# Tuning a helical minibinder against a polyketide cyclase

The target is a polyketide cyclase, or possibly one domain of it. The site joins a strand and its neighbouring loop to a largely hydrophobic helical stretch. Every structure and binding effect described here comes from computation, and none has been measured.

Target sequence: MSGDGKPYSFATRWHVDAPIDPVWDALYHAEAYPEWWKAVLAVTKVDEGGPDGVGRTDRFVWKAPLGYRLRFELRLTTIDRPNRLGGVASGDLEGTGVWTLTSEEGATDVRYDWNVRTSLAWMNALAPVARPVFKSSHDAVMREGATGLARLLGVRVDH

Starting binder, 65 residues: HKKKKKSKKELKKLLKDMKDAFKVLRKLFQKEAENEDPNDKELARQQEEAAIDFREKAEAYLAAQ

Computed backbone of the complex, before any changes:
């Protein structure tokens, strides 16, 4: 209960020139992220969750452009295939992450909402001067995701 | 609060101090990656101290512009 830093609210949008079902499948199978999403160093399944996937918990290691690691778990709480996938983060980052997918004329609009605080003492100590850097780092991680998704699906992804 | 402009020499020194402090912090990030011990409490303490030092120097530089 020591999330005493100011929260971060980041939103990212991708336009993916692919139908919604393959986009959903790529985002849903988080254990495969290290294969196509450069900034995601590791994903380990901790809990399978229930039959519908709610409660599935994955442990992530993200690498930021400056070289630091973010280690957190994401527990899925919302699975509304093919439009919405979201969960609660805990660990180095605490809060929520939500993917929202909308089909548009054979393509897919993707929105990712990331609303978190950090429990890392060094990040909280640095925050008064470094919040734009942390935003830029998050944006860079998401751009790497767009690039990786484009290669995975063989389509254009605008971001 | 009164906007105060520092000399070019003073700004160069403040910028250098800030950059030097950042190098310390980056070396600690690299040490963490090479160390492979995610629970190294002494490293975490060093990272926090380096972050505070960098923040203070960054604030001094920004206030002097």
């Amino acid at each position: 209960m020591s999330g005493d830093g100011k929260p971060y609210s980041f939103a990212t949008r991708w336009h993916v020139d692919a139908p919604i079902d393959p986009v959903w499948d790529a985002l849903y199978h988080a254990e495969a992220y290290p294969e196509w999403w450069k900034a995601v160093l590791a994903v380990t399944k901790v809990d399978e969750g229930g039959p519908d996937g709610v409660g599935r918990t994955d442990r992530f290691v993200w690498k930021a452009p400056l070289g630091y690691r973010l280690r957190f778990e994401l527990r899925l709480t919302t699975i509304d295939r093919p439009n919405r996938l979201g969960g609660v983060a805990s660990g180095d980052l605490e809060g929520t992450g939500v993917w929202t997918l909308t089909s548009e004329e054979g393509a897919t609009d993707v929105r990712y909402d990331w609303n978190v605080r950090t429990s890392l003492a060094w990040m909280n100590a640095l925050a008064p001067v470094a919040r734009p850097v942390f935003k830029s780092s998050h944006d860079a991680v998401m751009r790497e995701g767009a690039t990786g998704l484009a290669r995975l699906l063989g389509v254009r992804v605008d971001h | 609060h009164k906007k105060k402009k520092k000399s070019k020499k003073e700004l160069k020194k403040l910028l250098k101090d800030m950059k030097d402090a950042f190098k310390v912090l980056r070396k600690l990030f690299q040490k963490e990656a090479e160390n492979e011990d995610p629970n190294d409490k002494e490293l975490a303490r060093q990272q926090e101290e380096a972050a505070i030092d960098f923040r203070e120097k960054a604030e001094a530089y920004l206030a002097a512009q």

The binder's first helix lies against the target's Leu66, Tyr68, Arg71 and Trp122, while its second follows the target from Ala121 to Val129. Each trial makes one or more swaps in the binder and is compared with the current lead, the best design so far.

## Trial 1: A58I

The binder's Ala58, in the second helix, has no consistent contact with the target. Swapping it for isoleucine is predicted to boost binding greatly, and the variant becomes the current lead. Ile58 rests against the target's Val129, and the binder's Ala33 picks up the target's Arg69. The larger hydrophobic side chain probably spans a gap that alanine leaves open.

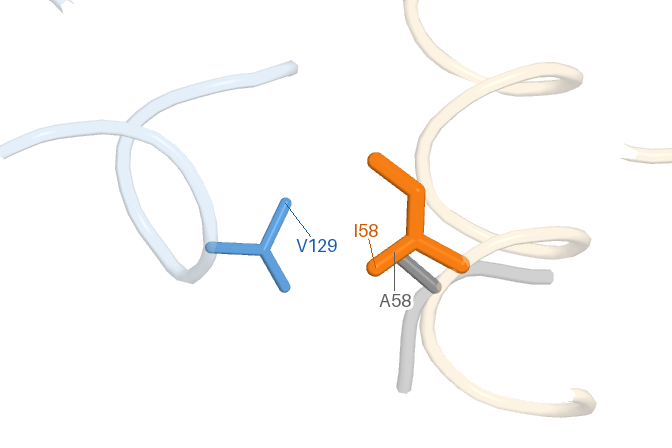
A58I beside the target's Val129, with the old side chain in gray, the new one in orange and target residues in blue. Each close-up shows one of several predicted models, with close polar atoms joined by dashes; some don't hold up in repeat predictions, and the text doesn't count them.

## Trial 2: F29M

In the first helix, the binder's Phe29 sits against the target's Gly67, Tyr68 and Trp122. With methionine there, the design scores far below the current lead and has no reliable binding pose. A flexible chain seems a poor substitute for a flat ring among these aromatic neighbours.

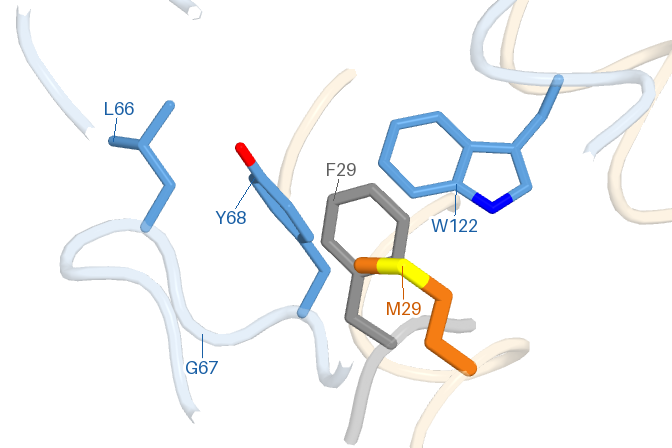
F29M with the target's Leu66, Gly67, Tyr68 and Trp122.

## Trial 3: R26M and A51S

The binder's Arg26 only grazes the target's Leu66, while its Ala51, in the second helix, lies against the target's Trp122. Together the swaps are predicted to diminish binding sharply, and the binder cannot be placed with confidence. A hydroxyl may suit that hydrophobic contact poorly, but either swap could be responsible.

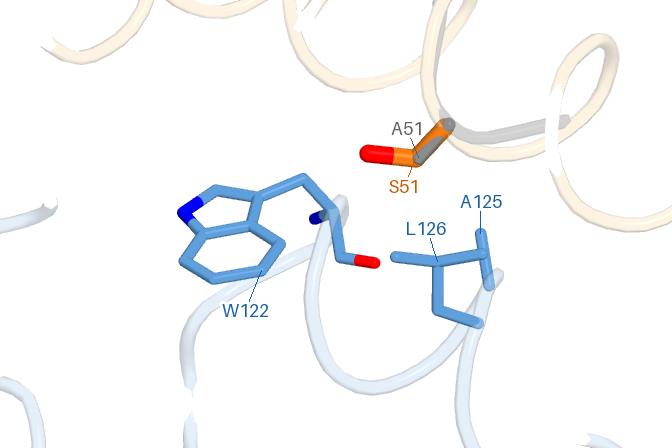
A51S near the target's Trp122, Ala125 and Leu126.

## Trial 4: A51G, I52T and E59A

These second-helix swaps replace Ala51 on the target's Trp122, Ile52 at the fringe of the target's Ala125, and Glu59 on the target's Val129. The variant falls far below the current lead in score, with no dependable pose. All three side chains shrink, and glycine may also loosen the helix.

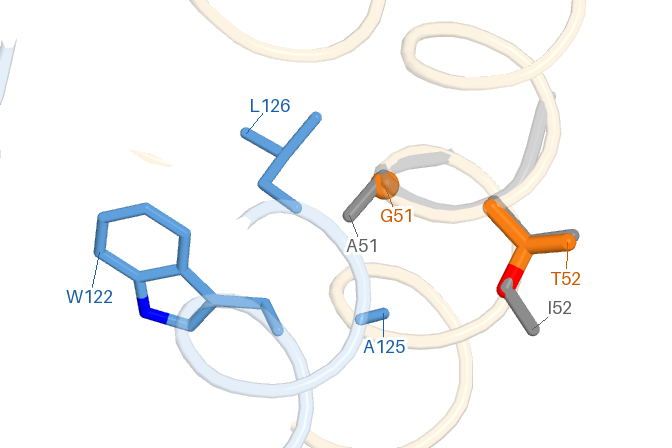
A51G and I52T with the target's Trp122, Ala125 and Leu126.

## Trial 5: R26E, E32K and F54L

The binder's Arg26 brushes the target's Leu66, its Glu32 forms a salt bridge with the target's Arg71, and its Phe54 covers the target's Leu126. Swapping all three is predicted to diminish binding heavily and leaves the pose uncertain. Lysine would put like charges together, and leucine offers less surface than phenylalanine, but their effects cannot be separated.

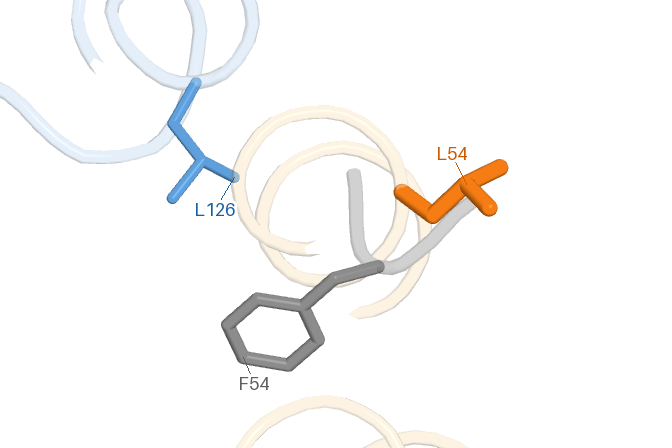
F54L beside the target's Leu126.

## Trial 6: E32H, E48A and I58V

The binder's Glu32, Glu48 and Ile58 meet the target's Arg71, Ala121 and Val129, respectively. This combination scores far below the current lead and yields no trustworthy pose. Losing the acid at position 32 and shortening the other two side chains could each contribute.

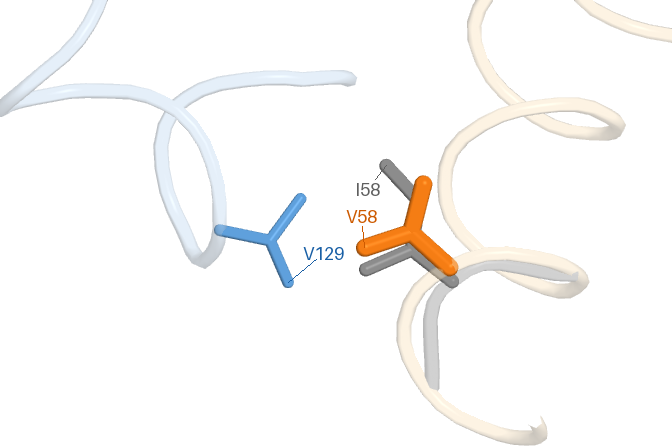
I58V beside the target's Val129.

## Trial 7: L11I, F29W and E59Q

The binder's Leu11, in the first helix, makes no regular target contact. Its Phe29 touches the target's Gly67, Tyr68 and Trp122, and its Glu59 touches the target's Val129. The three swaps are predicted to boost binding, and all pass into the current lead.

Trp29 keeps the target's Tyr68 and Trp122 and trades Gly67 for Leu66. Gln59 stays on the target's Val129, and Ile11 remains out of contact. A broader ring and a neutral amide may both suit this hydrophobic surface, though no single swap can be credited.

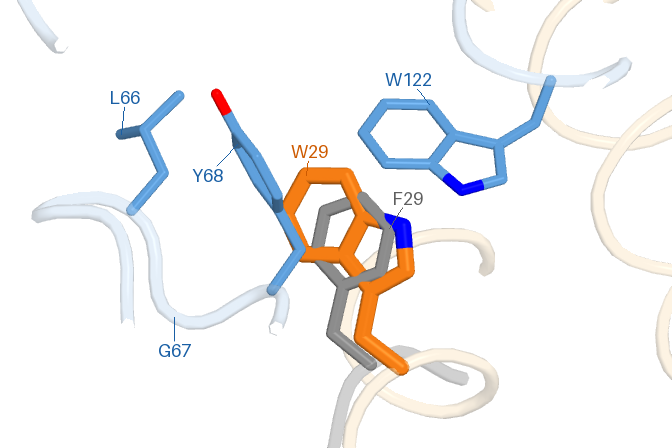
F29W with the target's Leu66, Gly67, Tyr68 and Trp122.

## Trial 8: E32F

Phenylalanine replaces the binder's Glu32, the first-helix partner of the target's Arg71. Alone, this swap is predicted to diminish binding greatly, and no convincing pose emerges. Aromatic rings can stack against arginine, but here that apparently cannot replace the salt bridge.

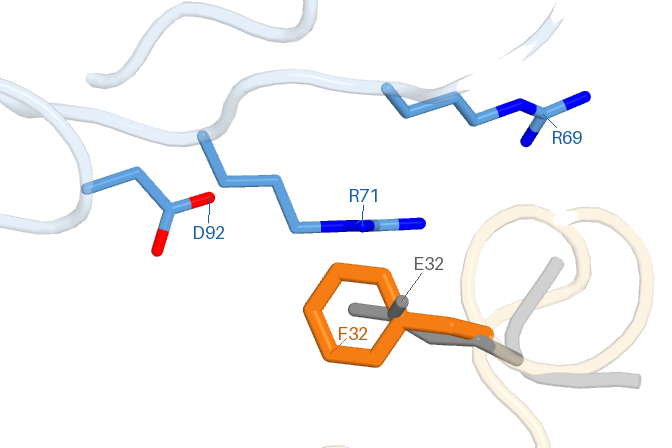
E32F with the target's Arg69, Arg71 and Asp92.

## Trial 9: A33S and A51D

The binder's Ala33 rests on the target's Arg69, and its Ala51 on the target's Trp122. The polar pair scores far below the current lead, with the binder's placement unresolved. Burying a charge against tryptophan is a plausible cost, although serine may share the blame.

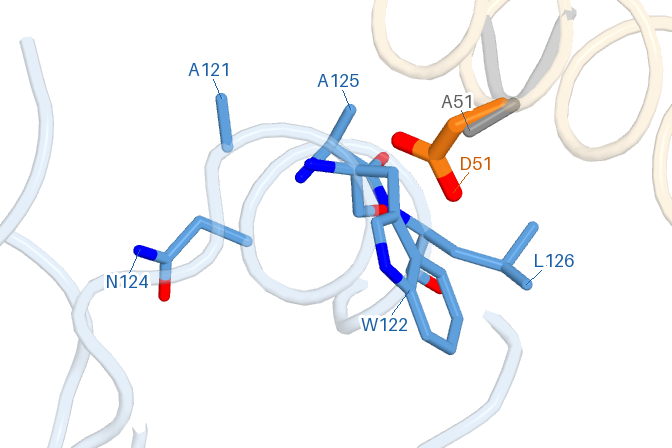
A51D near the target's Ala121, Trp122, Asn124, Ala125 and Leu126.

## Trial 10: Q47L

The binder's Gln47, in the second helix, leans on the target's Trp122. Leucine leaves predicted binding essentially unchanged, so the current lead keeps glutamine. Leu47 touches the same tryptophan, suggesting that either side chain supplies enough surface.

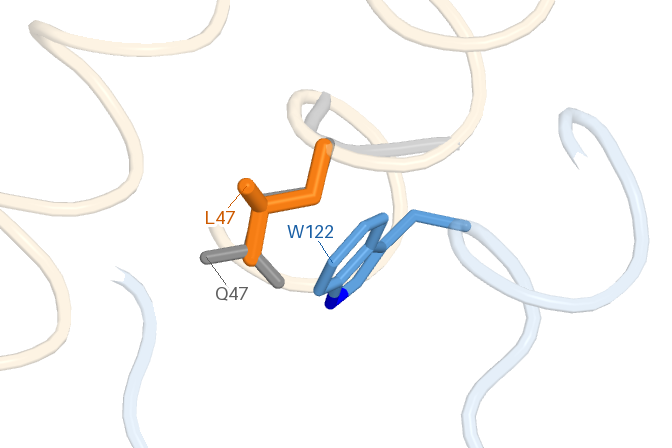
Q47L beside the target's Trp122.

## Trial 11: E36P and E48L

The binder's Glu36, in the loop between the helices, has no lasting target contact, while its Glu48 touches the target's Ala121. The variant scores above the current lead and replaces it, carrying both swaps forward.

Pro36 now rests against the target's Arg71, and Leu48 keeps the contact with the target's Ala121. Proline may steady the loop, and leucine is a natural partner for a methyl group, so either could supply the gain.

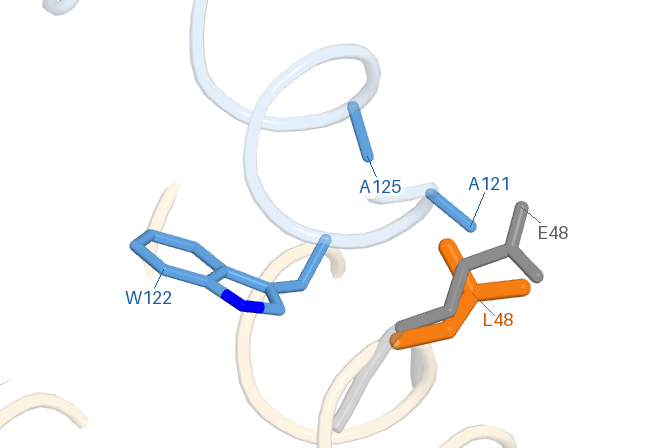
E48L with the target's Ala121, Trp122 and Ala125.

## Trial 12: A51L and R55I

The binder's Ala51 contacts the target's Trp122. Its Arg55 hydrogen-bonds to the backbone of the target's Ala125 and lies along Val129. A large drop in binding is predicted for this pair, and no pose is credible. Leucine may crowd the tryptophan, while isoleucine's side chain cannot make the hydrogen bond.

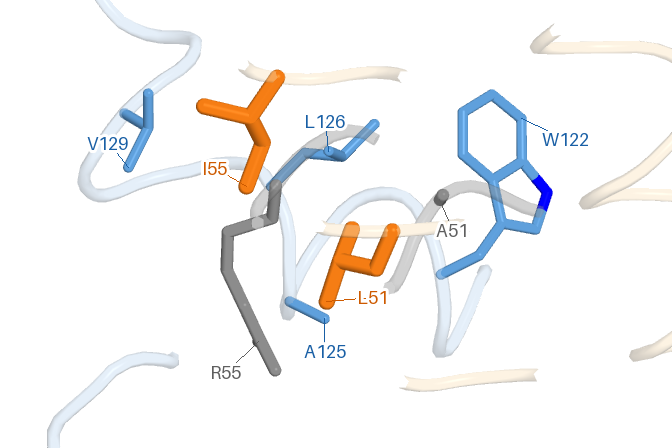
A51L and R55I with the target's Trp122, Ala125, Leu126 and Val129.

## Trial 13: W29L, E32M and L48A

The binder's Trp29 contacts the target's Leu66, Tyr68 and Trp122, its Glu32 pairs with the target's Arg71, and its Leu48 meets the target's Ala121. The result scores far below the current lead and lacks a reliable pose. Removing the ring and the acid probably matters, since each has proved sensitive alone.

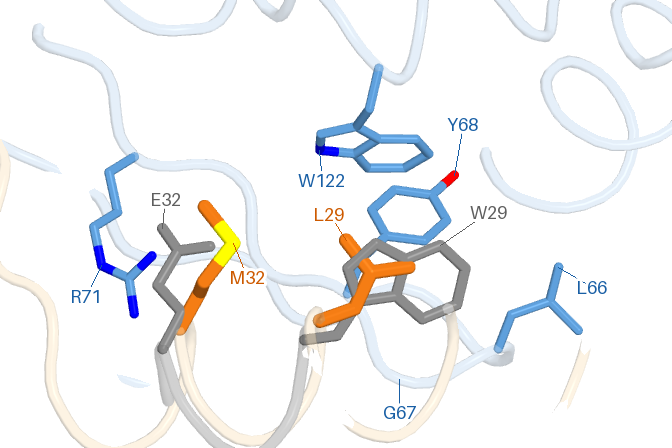
W29L and E32M with the target's Leu66, Gly67, Tyr68, Arg71 and Trp122.

## Trial 14: E32L and A33L

The binder's Glu32 and Ala33 face the target's Arg71 and Arg69, respectively. Two leucines here are predicted to diminish binding severely. The binder adopts a different pose in which neither holds a target contact, perhaps because hydrophobic bulk is a poor match for the arginines.

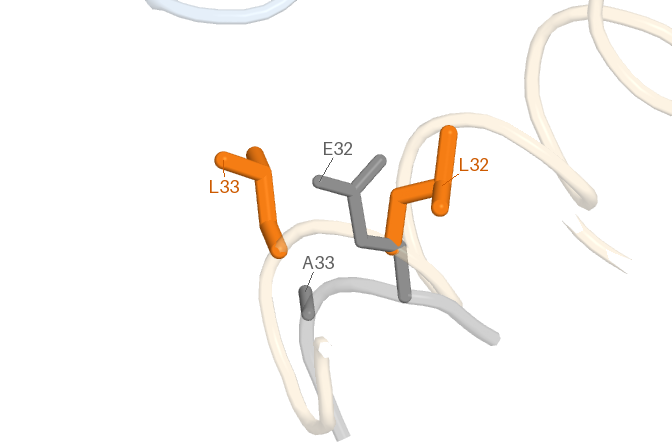
E32L and A33L, with no target residue near enough to draw.

## Trial 15: A33G and L48I

The binder's Ala33 touches the target's Arg69, and its Leu48 the target's Ala121. This variant scores below the current lead. Gly33 makes a backbone hydrogen bond to the target's Arg69, Ile48 retains the target's Ala121, and the binder's Trp29 adds the target's Gly67. These contacts do not explain the loss, though both new residues favor helices less than those they replace.

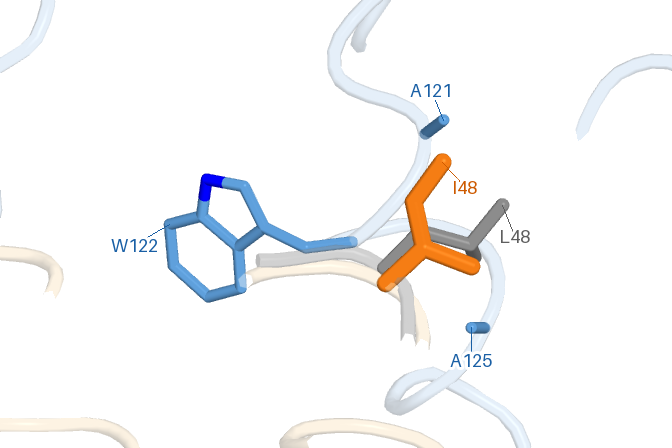
L48I with the target's Ala121, Trp122 and Ala125.

## Trial 16: E32R

Arginine takes the place of the binder's Glu32, opposite the target's Arg71. The swap is predicted to diminish binding strongly, leaving no well-defined pose. Repulsion is plausible, but neutral phenylalanine also fares poorly, so the lost salt bridge is the likelier common cause.

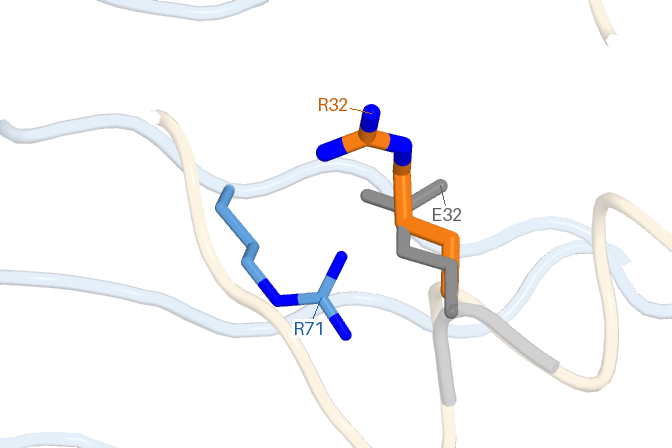
E32R beside the target's Arg71.

## Trial 17: L48K, A51R and Q59N

Along the second helix, the binder's Leu48, Ala51 and Gln59 meet the target's Ala121, Trp122 and Val129, respectively. With all three swapped, the design scores far below the current lead and its pose is doubtful. Long, charged side chains probably fit badly against this hydrophobic helix, and asparagine has less reach than glutamine.

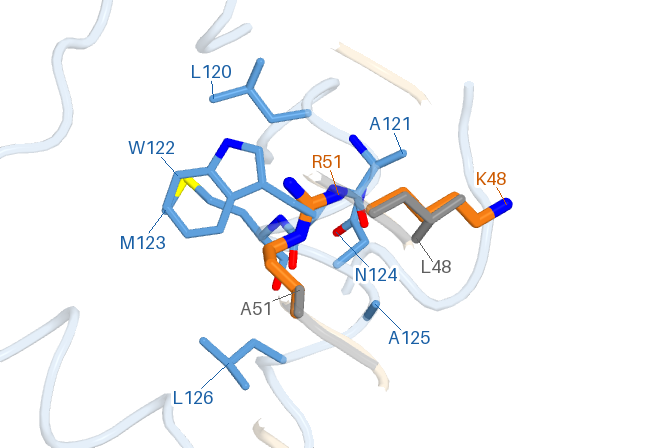
L48K and A51R along the target's Leu120 to Leu126.

## Trial 18: Q47M, A51L and I52L

The binder's Gln47 and Ala51 both touch the target's Trp122, and its Ile52 skims the target's Ala125. These swaps are predicted to diminish binding by a wide margin. In a different pose, Leu51 lands on the target's Val129, while Met47 and Leu52 hold no target contact. Crowding at position 51 could explain the move, though that swap is not isolated.

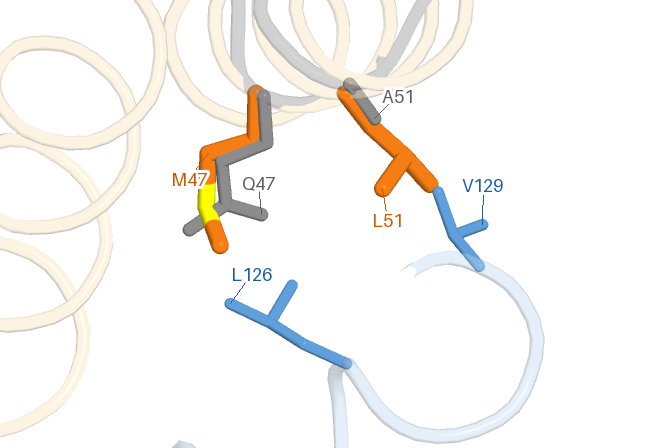
Q47M and A51L with the target's Leu126 and Val129.

## Trial 19: W29L and L48E

The binder's Trp29 lies against the target's Leu66, Tyr68 and Trp122, and its Leu48 against the target's Ala121. The variant scores far below the current lead. The pose shifts, neither new residue keeps a target contact, and the binder's Glu32 loses its salt bridge to the target's Arg71. Earlier leads accommodate Glu48, which makes the missing ring the stronger suspect.

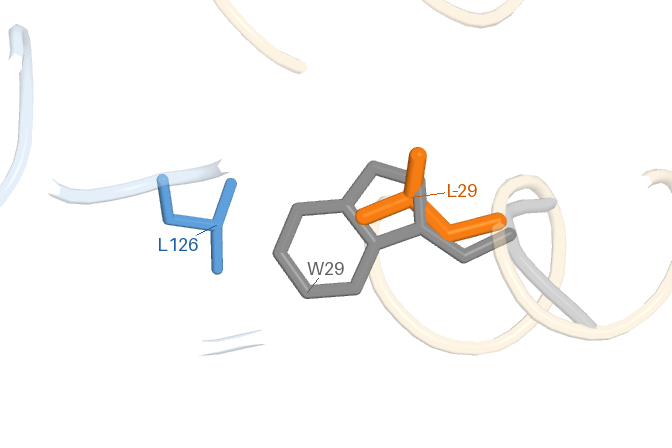
W29L with the target's Leu126.

## The resulting design

The best design is the one from trial 11, carrying L11I, F29W, E36P, E48L, A58I and E59Q. It scores far above the starting binder, and its interface is predicted with confidence.

Final sequence: HKKKKKSKKEIKKLLKDMKDAFKVLRKLWQKEAENPDPNDKELARQQLEAAIDFREKIQAYLAAQ

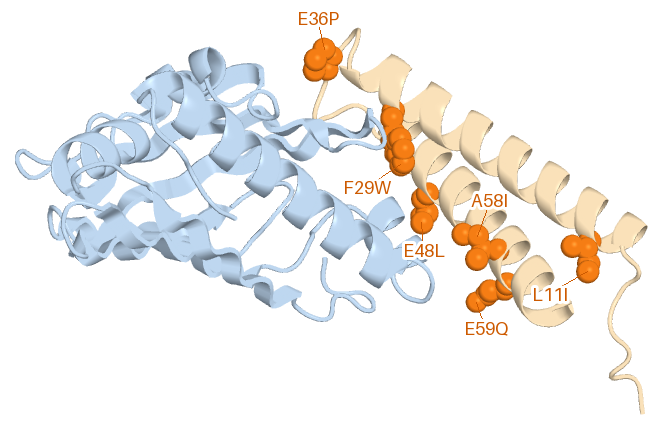
The whole final complex, with the target in pale blue, the binder in pale orange and side chains that differ from the start as orange spheres.

## What this target wants

On the binder's first helix, the predictions favor an aromatic ring at position 29, against the target's Tyr68 and Trp122, and glutamate at 32, paired with the target's Arg71. Single swaps support both. The best design also keeps alanine at 33 by the target's Arg69 and places proline at loop position 36.

On the second helix, they favor isoleucine at 58 against the target's Val129, the clearest individual gain. Around the target's Ala121 and Trp122, they favor leucine at 48 and alanine at 51, while 47 accepts glutamine or leucine. The binder's Phe54 covers the target's Leu126, its Arg55 hydrogen-bonds to the backbone of the target's Ala125, and its Gln59 meets the target's Val129. Positions 33, 36, 48, 51, 54, 55 and 59 change only alongside others, so those preferences are less certain.

The predictions argue against removing the ring at 29 or the acid at 32, and against replacing Ala51, where every variant tried, whether smaller, larger or charged, scores far lower.